Researcher: The target is a NinB family protein from Hyphomicrobiales.

Target sequence: MSDRFVDTEQARQMLILFIQAQKLPFTATLAPGKHRTTAQNRLQRKWMTEIAEQMPDEKAEYWRGYCKLRFGVPMLRAENEEFRAKYDAVVKPLSYEQKIAIMSEPLDLPVTRIMTTKQKTAYLDEIFRHFSEQGVILTIPDDPSLIGQPERRKVA

Starting binder sequence: MSKLERYIRAQREIARIKGFPEAVIEFLEEFVREAYDDGRLDGDAEELERAAREARAAAAARR

Computed backbone of the complex, before any changes:
Amino acid sequence: MSDRFVDTEQARQMLILFIQAQKLPFTATLAPGKHRTTAQNRLQRKWMTEIAEQMPDEKAEYWRGYCKLRFGVPMLRAENEEFRAKYDAVVKPLSYEQKIAIMSEPLDLPVTRIMTTKQKTAYLDEIFRHFSEQGVILTIPDDPSLIGQPERRKVA
Amino acid sequence: MSKLERYIRAQREIARIKGFPEAVIEFLEEFVREAYDDGRLDGDAEELERAAREARAAAAARR
């Protein structure tokens, strides 16, 4: 089963080419993903700003790279053996500062861009838990499914 | 030159200026090409080319 997120004109064209190459018969399902993934990207940007305001030693862009390195890379390494092998051989031996530089502007390795919606939901949940445990107050989204948190009812 | 090739050219230049080994630069390029082929690359080649020029200028000013 192929799961493609289409949020740019480029992604639309690539989907069209993919469909044209598929043998009949096949089943295709389109769901409104623009709304959910765009909202997740917006939420992440808001959270990076909130983190930087409450932990002002570093700017929002640093915290964005930090989250990609701390939470994004381990997820990709666990779920993609080819990525794990290449990353571990080449990037893992680098210094922490070099790894952060790869994750932040201008290089900005697109770690979160290749995530599925399910992966991004889990990624945001990890960020929320990590910074909340450190006393950072992050905005709770109106749609809790963006972070997979229907269970705020058991907050300790 | 395609938008992707311009992006990758700028990315390689920035990574070299920052002192990354060629193996790392190849990893970054491969990752970006895969993201592009999947239609998930959101990078702006013009923006990255500007960043490369700024990095080059900063490196020159430090000499």

Modeller: All structures and binding effects here are predicted by computation, not measured in a laboratory.

Researcher: What happens with tyrosine in place of the binder's Ala15 and asparagine in place of Phe31?

Modeller: Predicted binding is far weaker. Phe31, on the binder's second helix, lies against the target's Leu76, Phe83, Leu109, Pro110, Val111 and Ile114, a hydrophobic patch that probably suits polar asparagine poorly. Ala15 only grazes target Leu107. The variant has no reliable docked structure, so either mutation could be responsible.

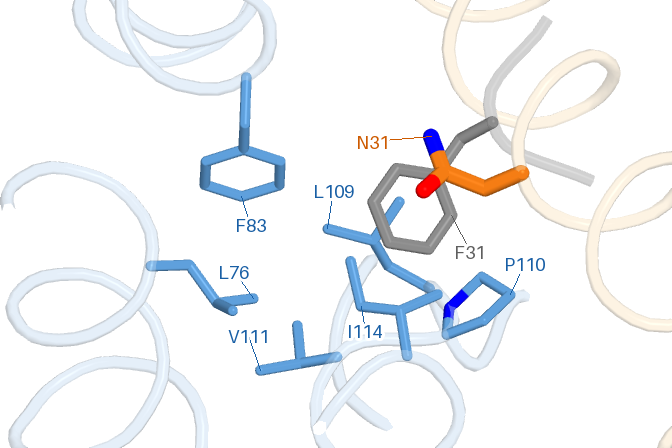
Asparagine in place of Phe31 near target Phe83, Leu109 and Ile114, with the old side chain gray, the new one orange and target residues blue. The close-ups each come from a single predicted structure, whose polar contacts are dashed; a bond that most other predictions lack is treated as absent in the text.

Researcher: And tryptophan in place of Tyr7, with glutamate in place of Asp42?

Modeller: That is predicted to diminish binding. Position 7, on the first helix, loses a faint contact with target Leu107, while loop position 42 brushes target Arg113 with either acid. Such small differences don't explain the result.

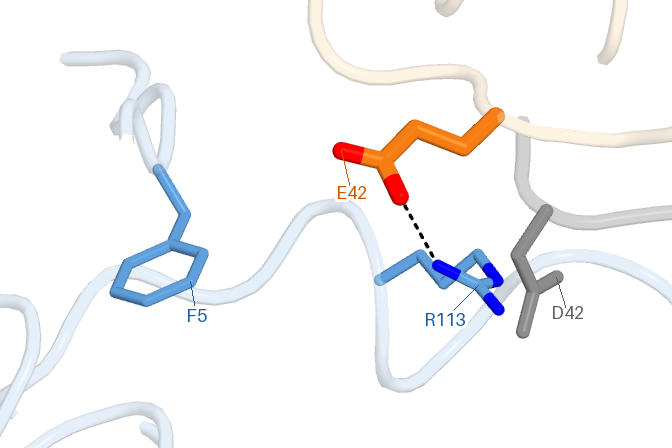
Glutamate in place of Asp42, with target Phe5 and Arg113.

Researcher: What about tyrosine in place of Lys18, tryptophan in place of Val24 and glycine in place of Phe27?

Modeller: The combination is predicted to be very harmful, and no dependable complex emerges. In the working design, Lys18 meets target Pro106, Val24 meets target Val90 and Leu94, and Phe27 covers target Phe83, Lys86, Tyr87 and Val91. Glycine removes that ring and tends to loosen helices, while tryptophan may be too large at 24.

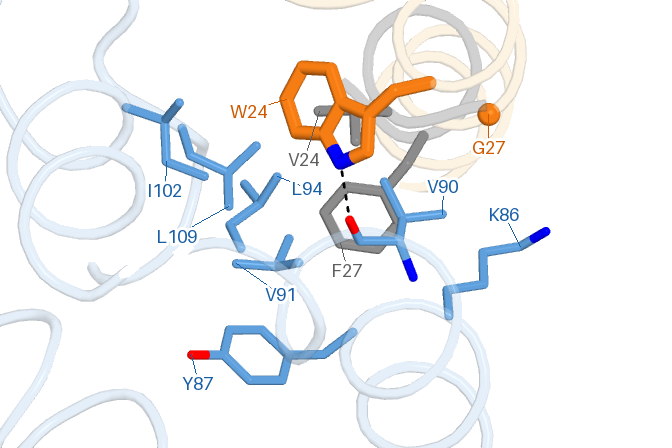
Tryptophan in place of Val24 and glycine in place of Phe27, near target Tyr87, Val90, Val91 and Leu94.

Researcher: Suppose we put valine in place of Ile14 and isoleucine in place of Val24.

Modeller: Predicted binding is much weaker. Val14 still touches target Pro106 and Leu107, and Ile24 adds target Val91. However, the binder's Phe27 leaves target Phe83, and its Arg40 loses target Ile114. A longer side chain at 24 may disturb the seating of the second helix, though it isn't tested alone.

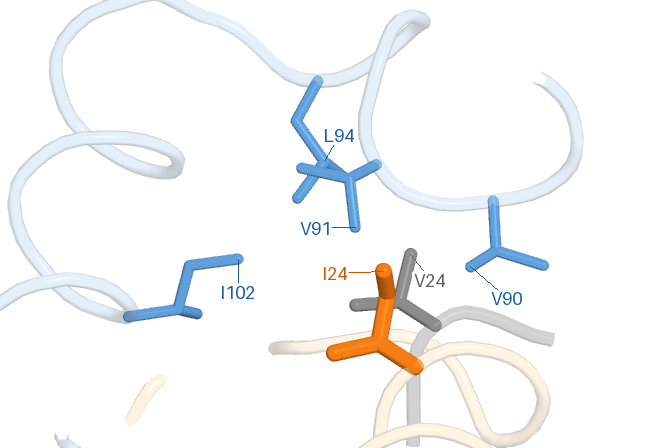
Isoleucine in place of Val24, with target Val90, Val91, Leu94 and Ile102.

Researcher: How about tyrosine in place of Ile14, leucine in place of Phe31 and glutamate in place of Asp38?

Modeller: These are predicted to be harmless, with no real gain, so the working design stands. Tyr14 keeps target Pro106 and Leu107. Leu31 covers less than the ring did but retains target Phe83, Leu109 and Pro110, suggesting that a smaller hydrophobic residue can serve. Neither acid at 38 engages the target steadily.

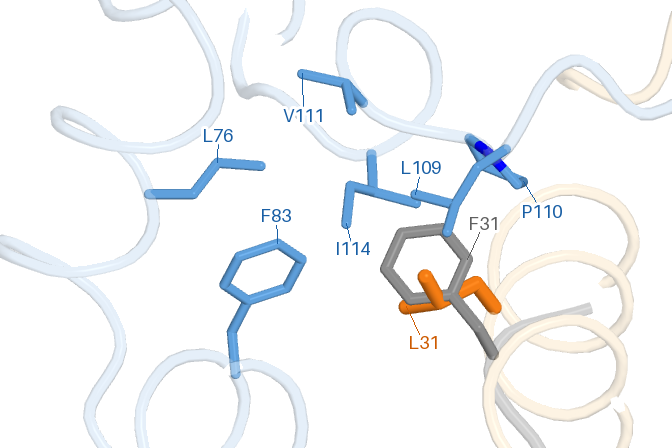
Leucine in place of Phe31, near target Phe83, Leu109, Pro110 and Ile114.

Researcher: What of tryptophan in place of Ala23, tyrosine in place of Ala35 and tyrosine in place of Arg40?

Modeller: They are predicted to be harmful. Trp23 stays on target Val90 and Tyr35 reaches target Ile114, but Tyr40 lacks the arginine's hydrogen bonds to the backbone of target Ile114 and Met115. The binder shifts, and its Phe27 leaves target Phe83 and Tyr87. Added bulk and lost bonds could both contribute.

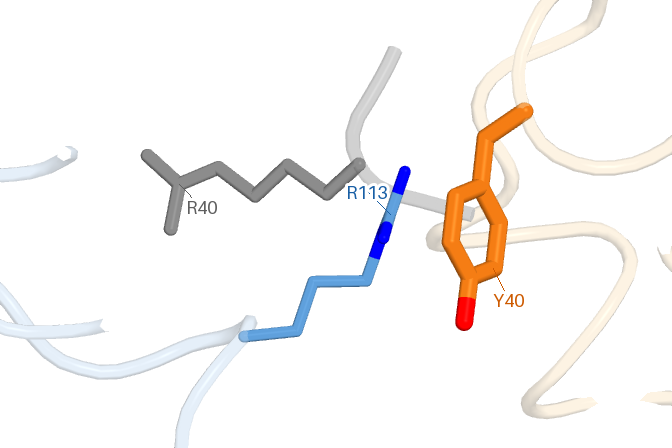
Tyrosine in place of Arg40 near target Arg113, with the old binder laid onto the new pose.

Researcher: And aspartate in place of Ile14, with serine in place of Tyr36?

Modeller: This pair is predicted to diminish binding sharply. Asp14 keeps target Leu107 but loses Pro106, as does the binder's Lys18. Position 36 has no lasting target contact either way, so the likelier cause is a charge placed against a nonpolar loop.

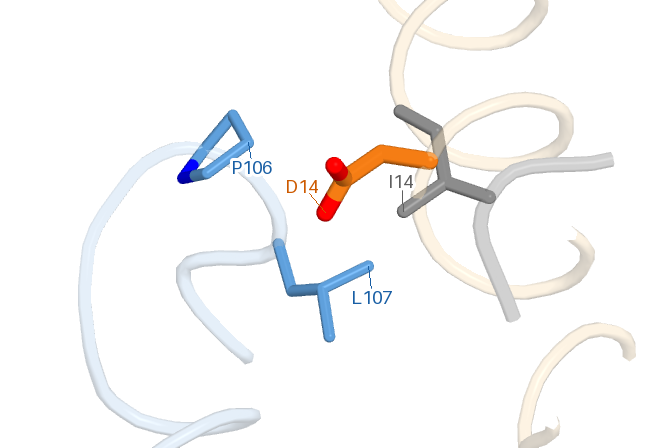
Aspartate in place of Ile14, with target Pro106 and Leu107.

Researcher: On the third helix, what about glutamine in place of Leu48 and valine in place of Ala51?

Modeller: Predicted binding is weaker. Both original residues rest against target Pro106. Neither replacement does, and the binder moves. The proline ring probably prefers closely fitting nonpolar neighbours.

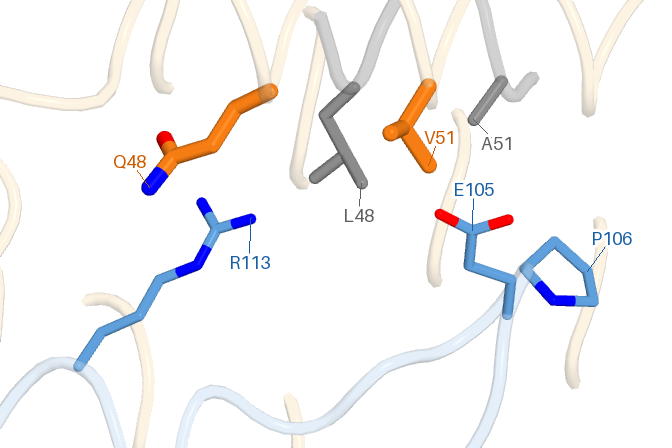
Glutamine in place of Leu48 and valine in place of Ala51 near target Glu105, Pro106 and Arg113, with the old binder laid onto the new pose.

Researcher: What follows from isoleucine in place of Lys18 and leucine in place of Ala23?

Modeller: Predicted binding is essentially unchanged, and neither is kept. Position 18 trades target Pro106 for Leu107, while position 23 still meets target Val90. The extra hydrophobicity brings no wider coverage.

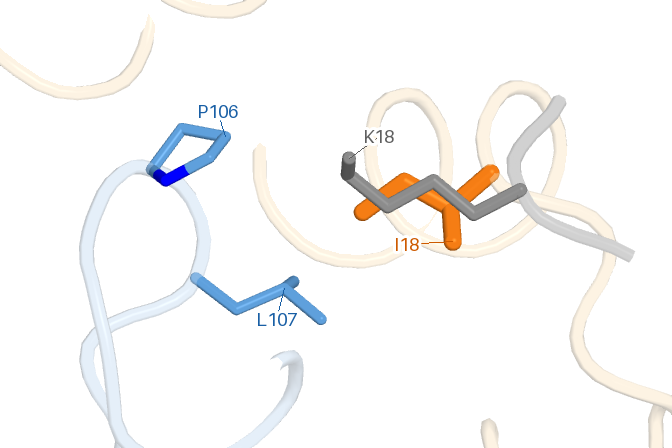
Isoleucine in place of Lys18, with target Pro106 and Leu107.

Researcher: And phenylalanine in place of Tyr36, with arginine in place of Gly39?

Modeller: The pair is predicted to be neutral and isn't carried forward. Phe36 gains contact with target Arg113, and Arg39 finds no steady partner. The binder's Arg40 loses its hold on target Ile114, so gain and loss may cancel.

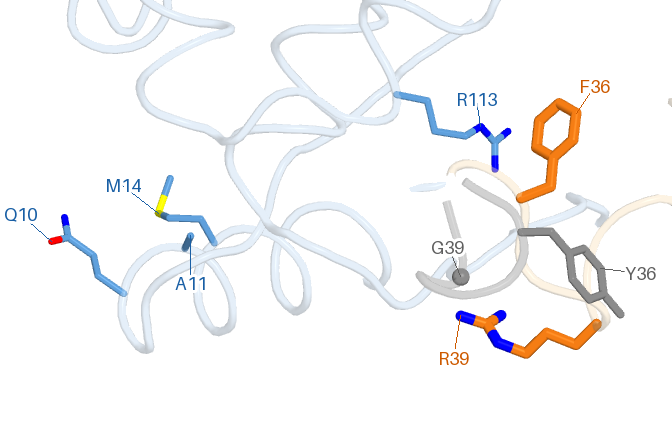
Phenylalanine in place of Tyr36 and arginine in place of Gly39, with target Gln10, Ala11, Met14 and Arg113.

Researcher: What about aspartate in place of Tyr36 and leucine in place of Asp38?

Modeller: They are predicted to boost binding, and both enter the working design. Leu38 rests against target Ile114, a hydrophobic pairing the aspartate didn't offer, while Asp36 stays clear of the target. The binder's Arg40 gives up target Ile114, but its Gln11 gains a hydrogen bond to the backbone of target Leu107. Leucine is the more obvious contributor, though the two aren't separated.

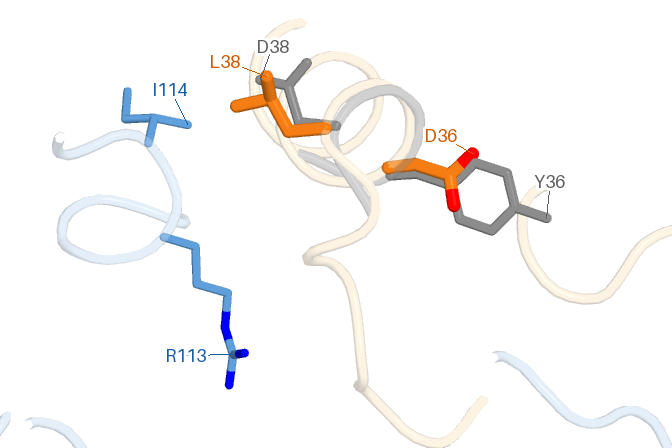
Leucine in place of Asp38 and aspartate in place of Tyr36 near target Arg113 and Ile114, with the old binder laid onto the new pose.

Researcher: From there, what about alanine in place of Lys18, glycine in place of Glu30 and glutamate in place of Asp44?

Modeller: Predicted binding is weaker. Ala18 falls short of target Pro106, and Gly30 gives up a salt bridge with target Lys86. Escaping the like charge of target Glu82 apparently doesn't compensate. Position 44 stays out of contact.

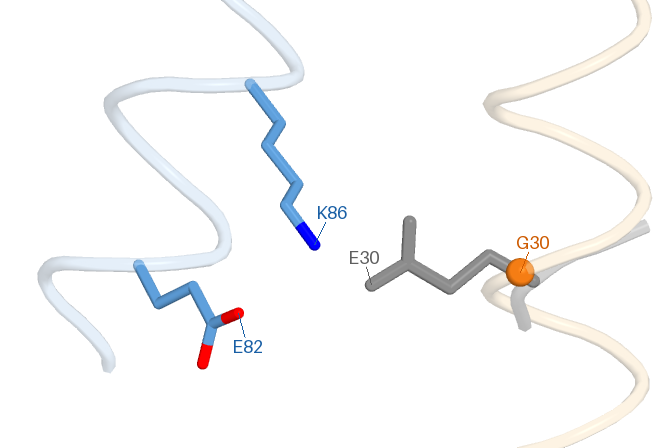
Glycine in place of Glu30, with target Glu82 and Lys86.

Researcher: And valine in place of Phe20, arginine in place of Ala35 and glutamine in place of Ala51?

Modeller: These are predicted to be very harmful. Phe20, in a binder loop, spans target Leu94, Gln98, Ile102 and Leu107, whereas valine reaches only Ile102 and Leu107. Position 35 leaves target Pro110 and puts a positive charge near target Arg113. Gln51 does meet target Pro106, but the binder shifts. Lost coverage and repulsion are both plausible causes.

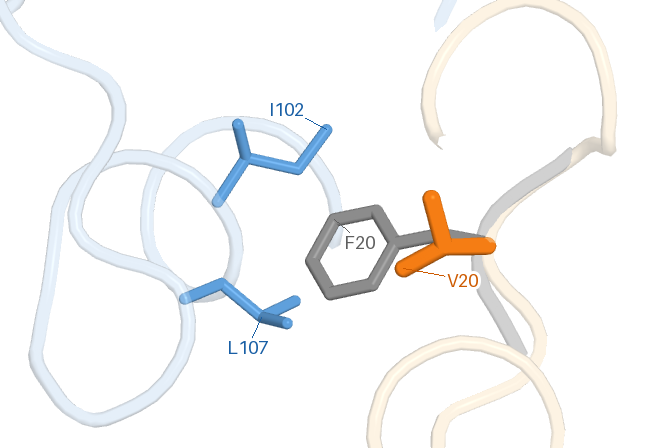
Valine in place of Phe20 near target Ile102 and Leu107, with the old binder laid onto the new pose.

Researcher: How about lysine in place of Ala35, phenylalanine in place of Arg40 and glutamate in place of Asp44?

Modeller: Predicted binding is far weaker. In the working design, Arg40 hydrogen-bonds to the backbone of target Arg113 and Met115. Phenylalanine's ring cannot do that and loses contact. Lys35 moves from target Pro110 to Arg113, probably a poor neighbour for another positive charge, and Glu44 finds no partner.

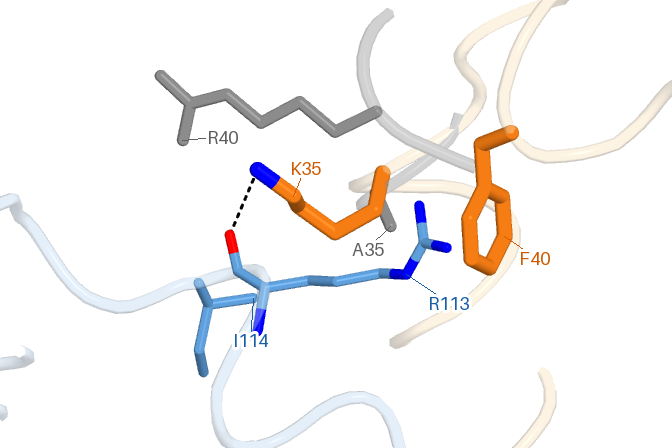
Phenylalanine in place of Arg40 and lysine in place of Ala35 near target Arg113 and Ile114, with the old binder laid onto the new pose.

Researcher: What about isoleucine in place of Val24, tyrosine in place of Ala35 and leucine in place of Glu47?

Modeller: That is predicted to diminish binding greatly. Ile24 again adds target Val91, Tyr35 swaps target Pro110 for Ile114, and Leu47 stays off the interface. The binder shifts and its Phe27 loses target Phe83, as in the earlier variants with Ile24 or Tyr35. Both positions may have little spare room.

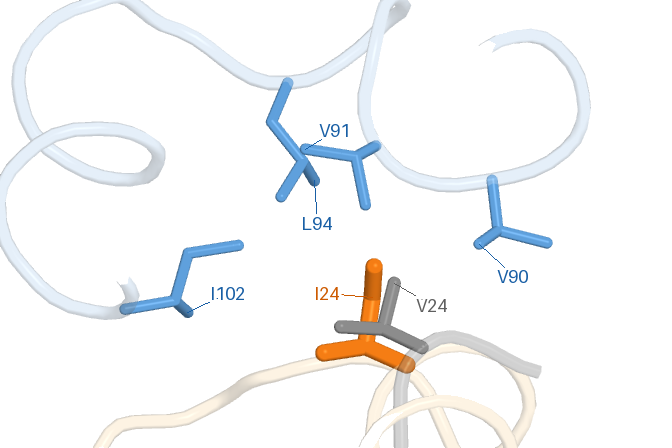
Isoleucine in place of Val24, beside target Val90, Val91, Leu94 and Ile102.

Researcher: And tryptophan in place of Lys18, serine in place of Pro21 and lysine in place of Glu34?

Modeller: These are predicted to be helpful, and all three join the working design. Where lysine met only target Pro106, the broad tryptophan ring also covers Ala101 and Leu107. Lys34 turns a like-charge encounter with target Glu82 into a salt bridge. Position 21 makes no steady contact before or after. The ring and the charge reversal could each account for the gain.

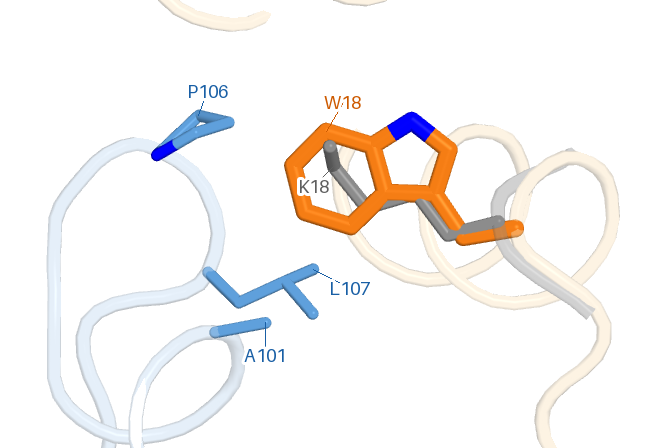
Tryptophan in place of Lys18, with target Ala101, Pro106 and Leu107.

Researcher: Then what about leucine in place of Trp18 and aspartate in place of Leu38?

Modeller: The pair is predicted to be harmful. Leu18 retains only target Leu107, Asp38 loses target Ile114, and the binder's Arg40 drops a hydrogen bond to target Arg113. This fits a role for both hydrophobic contacts without showing which matters more.

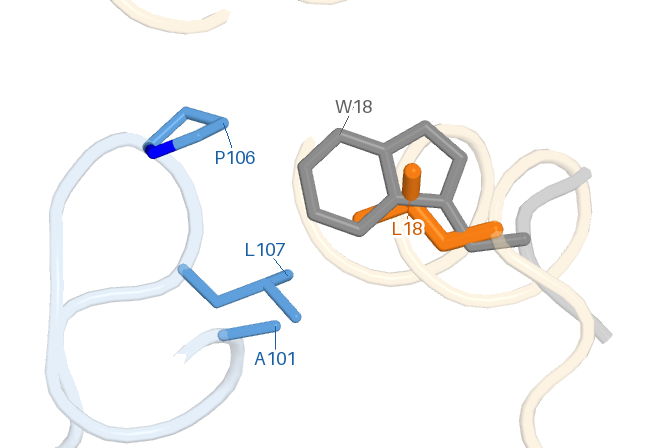
Leucine in place of Trp18, with target Ala101, Pro106 and Leu107.

Researcher: What happens with tyrosine in place of Val24 and glutamate in place of Asp42?

Modeller: Predicted binding is much weaker. Tyr24 reaches target Val91 and Ile102 instead of Val90, while the binder's Trp18 loses target Ala101 and its Leu38 loses target Ile114, as though the ring pries the surfaces apart. Glu42 also fails to keep the salt bridge that Asp42 now makes with target Arg113.

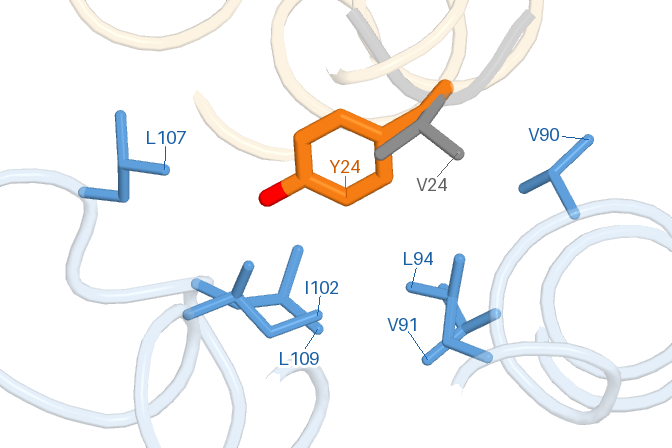
Tyrosine in place of Val24, near target Val90, Val91, Leu94 and Ile102.

Researcher: And tryptophan in place of Ala15, leucine in place of Phe20 and glutamate in place of Asp42?

Modeller: They are predicted to diminish binding severely. With no trustworthy complex, the new contacts are unknown. Tryptophan may crowd target Leu107, leucine may underfill the space between target Leu94 and Ile102, and the salt bridge to target Arg113 is again at risk.

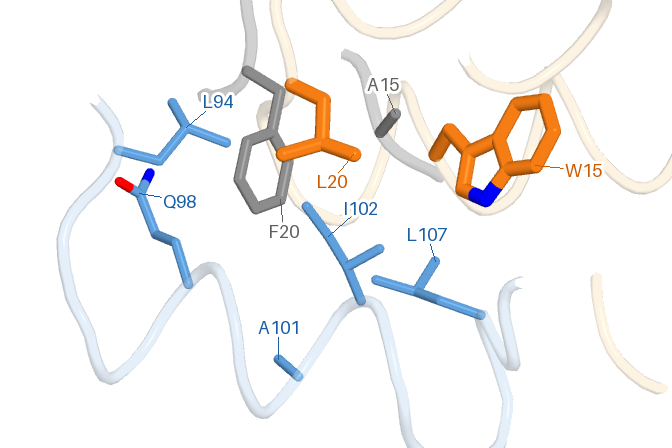
Leucine in place of Phe20 and tryptophan in place of Ala15, near target Leu94, Gln98, Ile102 and Leu107.

Researcher: Which design is best overall?

Modeller: The working design carrying Trp18, Ser21, Lys34, Asp36 and Leu38. Its predicted binding is far stronger than the starting binder's, and its interface is modelled with confidence.

Final sequence: MSKLERYIRAQREIARIWGFSEAVIEFLEEFVRKADDLGRLDGDAEELERAAREARAAAAARR

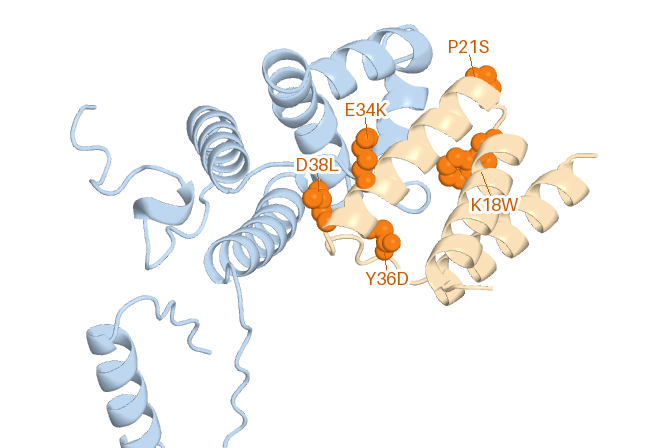
The final complex, with the target pale blue, the binder pale orange and side chains that differ from the start as orange spheres.

Researcher: What does this target want from a binder?

Modeller: Most mutations come in groups, so single-position preferences are inferences. The predictions favor a broad hydrophobic face. Around the target's Pro106 and Leu107, that means a large ring at binder position 18, an uncharged, sizeable residue at 14, and Leu48 and Ala51 alongside. The binder's Phe20 spans target Leu94 and Ile102, and its Phe27 lies against target Tyr87 and Val91. Phenylalanine or leucine at binder position 31 covers target Phe83, and leucine at 38 meets target Ile114.

Around that face, the predictions favor complementary polar partners: binder Glu30 for target Lys86, Lys34 for target Glu82, Asp42 for target Arg113, and Arg40 for the target backbone at Arg113 and Met115.

They disfavor enlarging the binder's Ala15, Val24 or Ala35, shrinking Phe20 or Phe27, putting an aromatic ring at 40, and placing small polar or charged side chains at 14 or 31.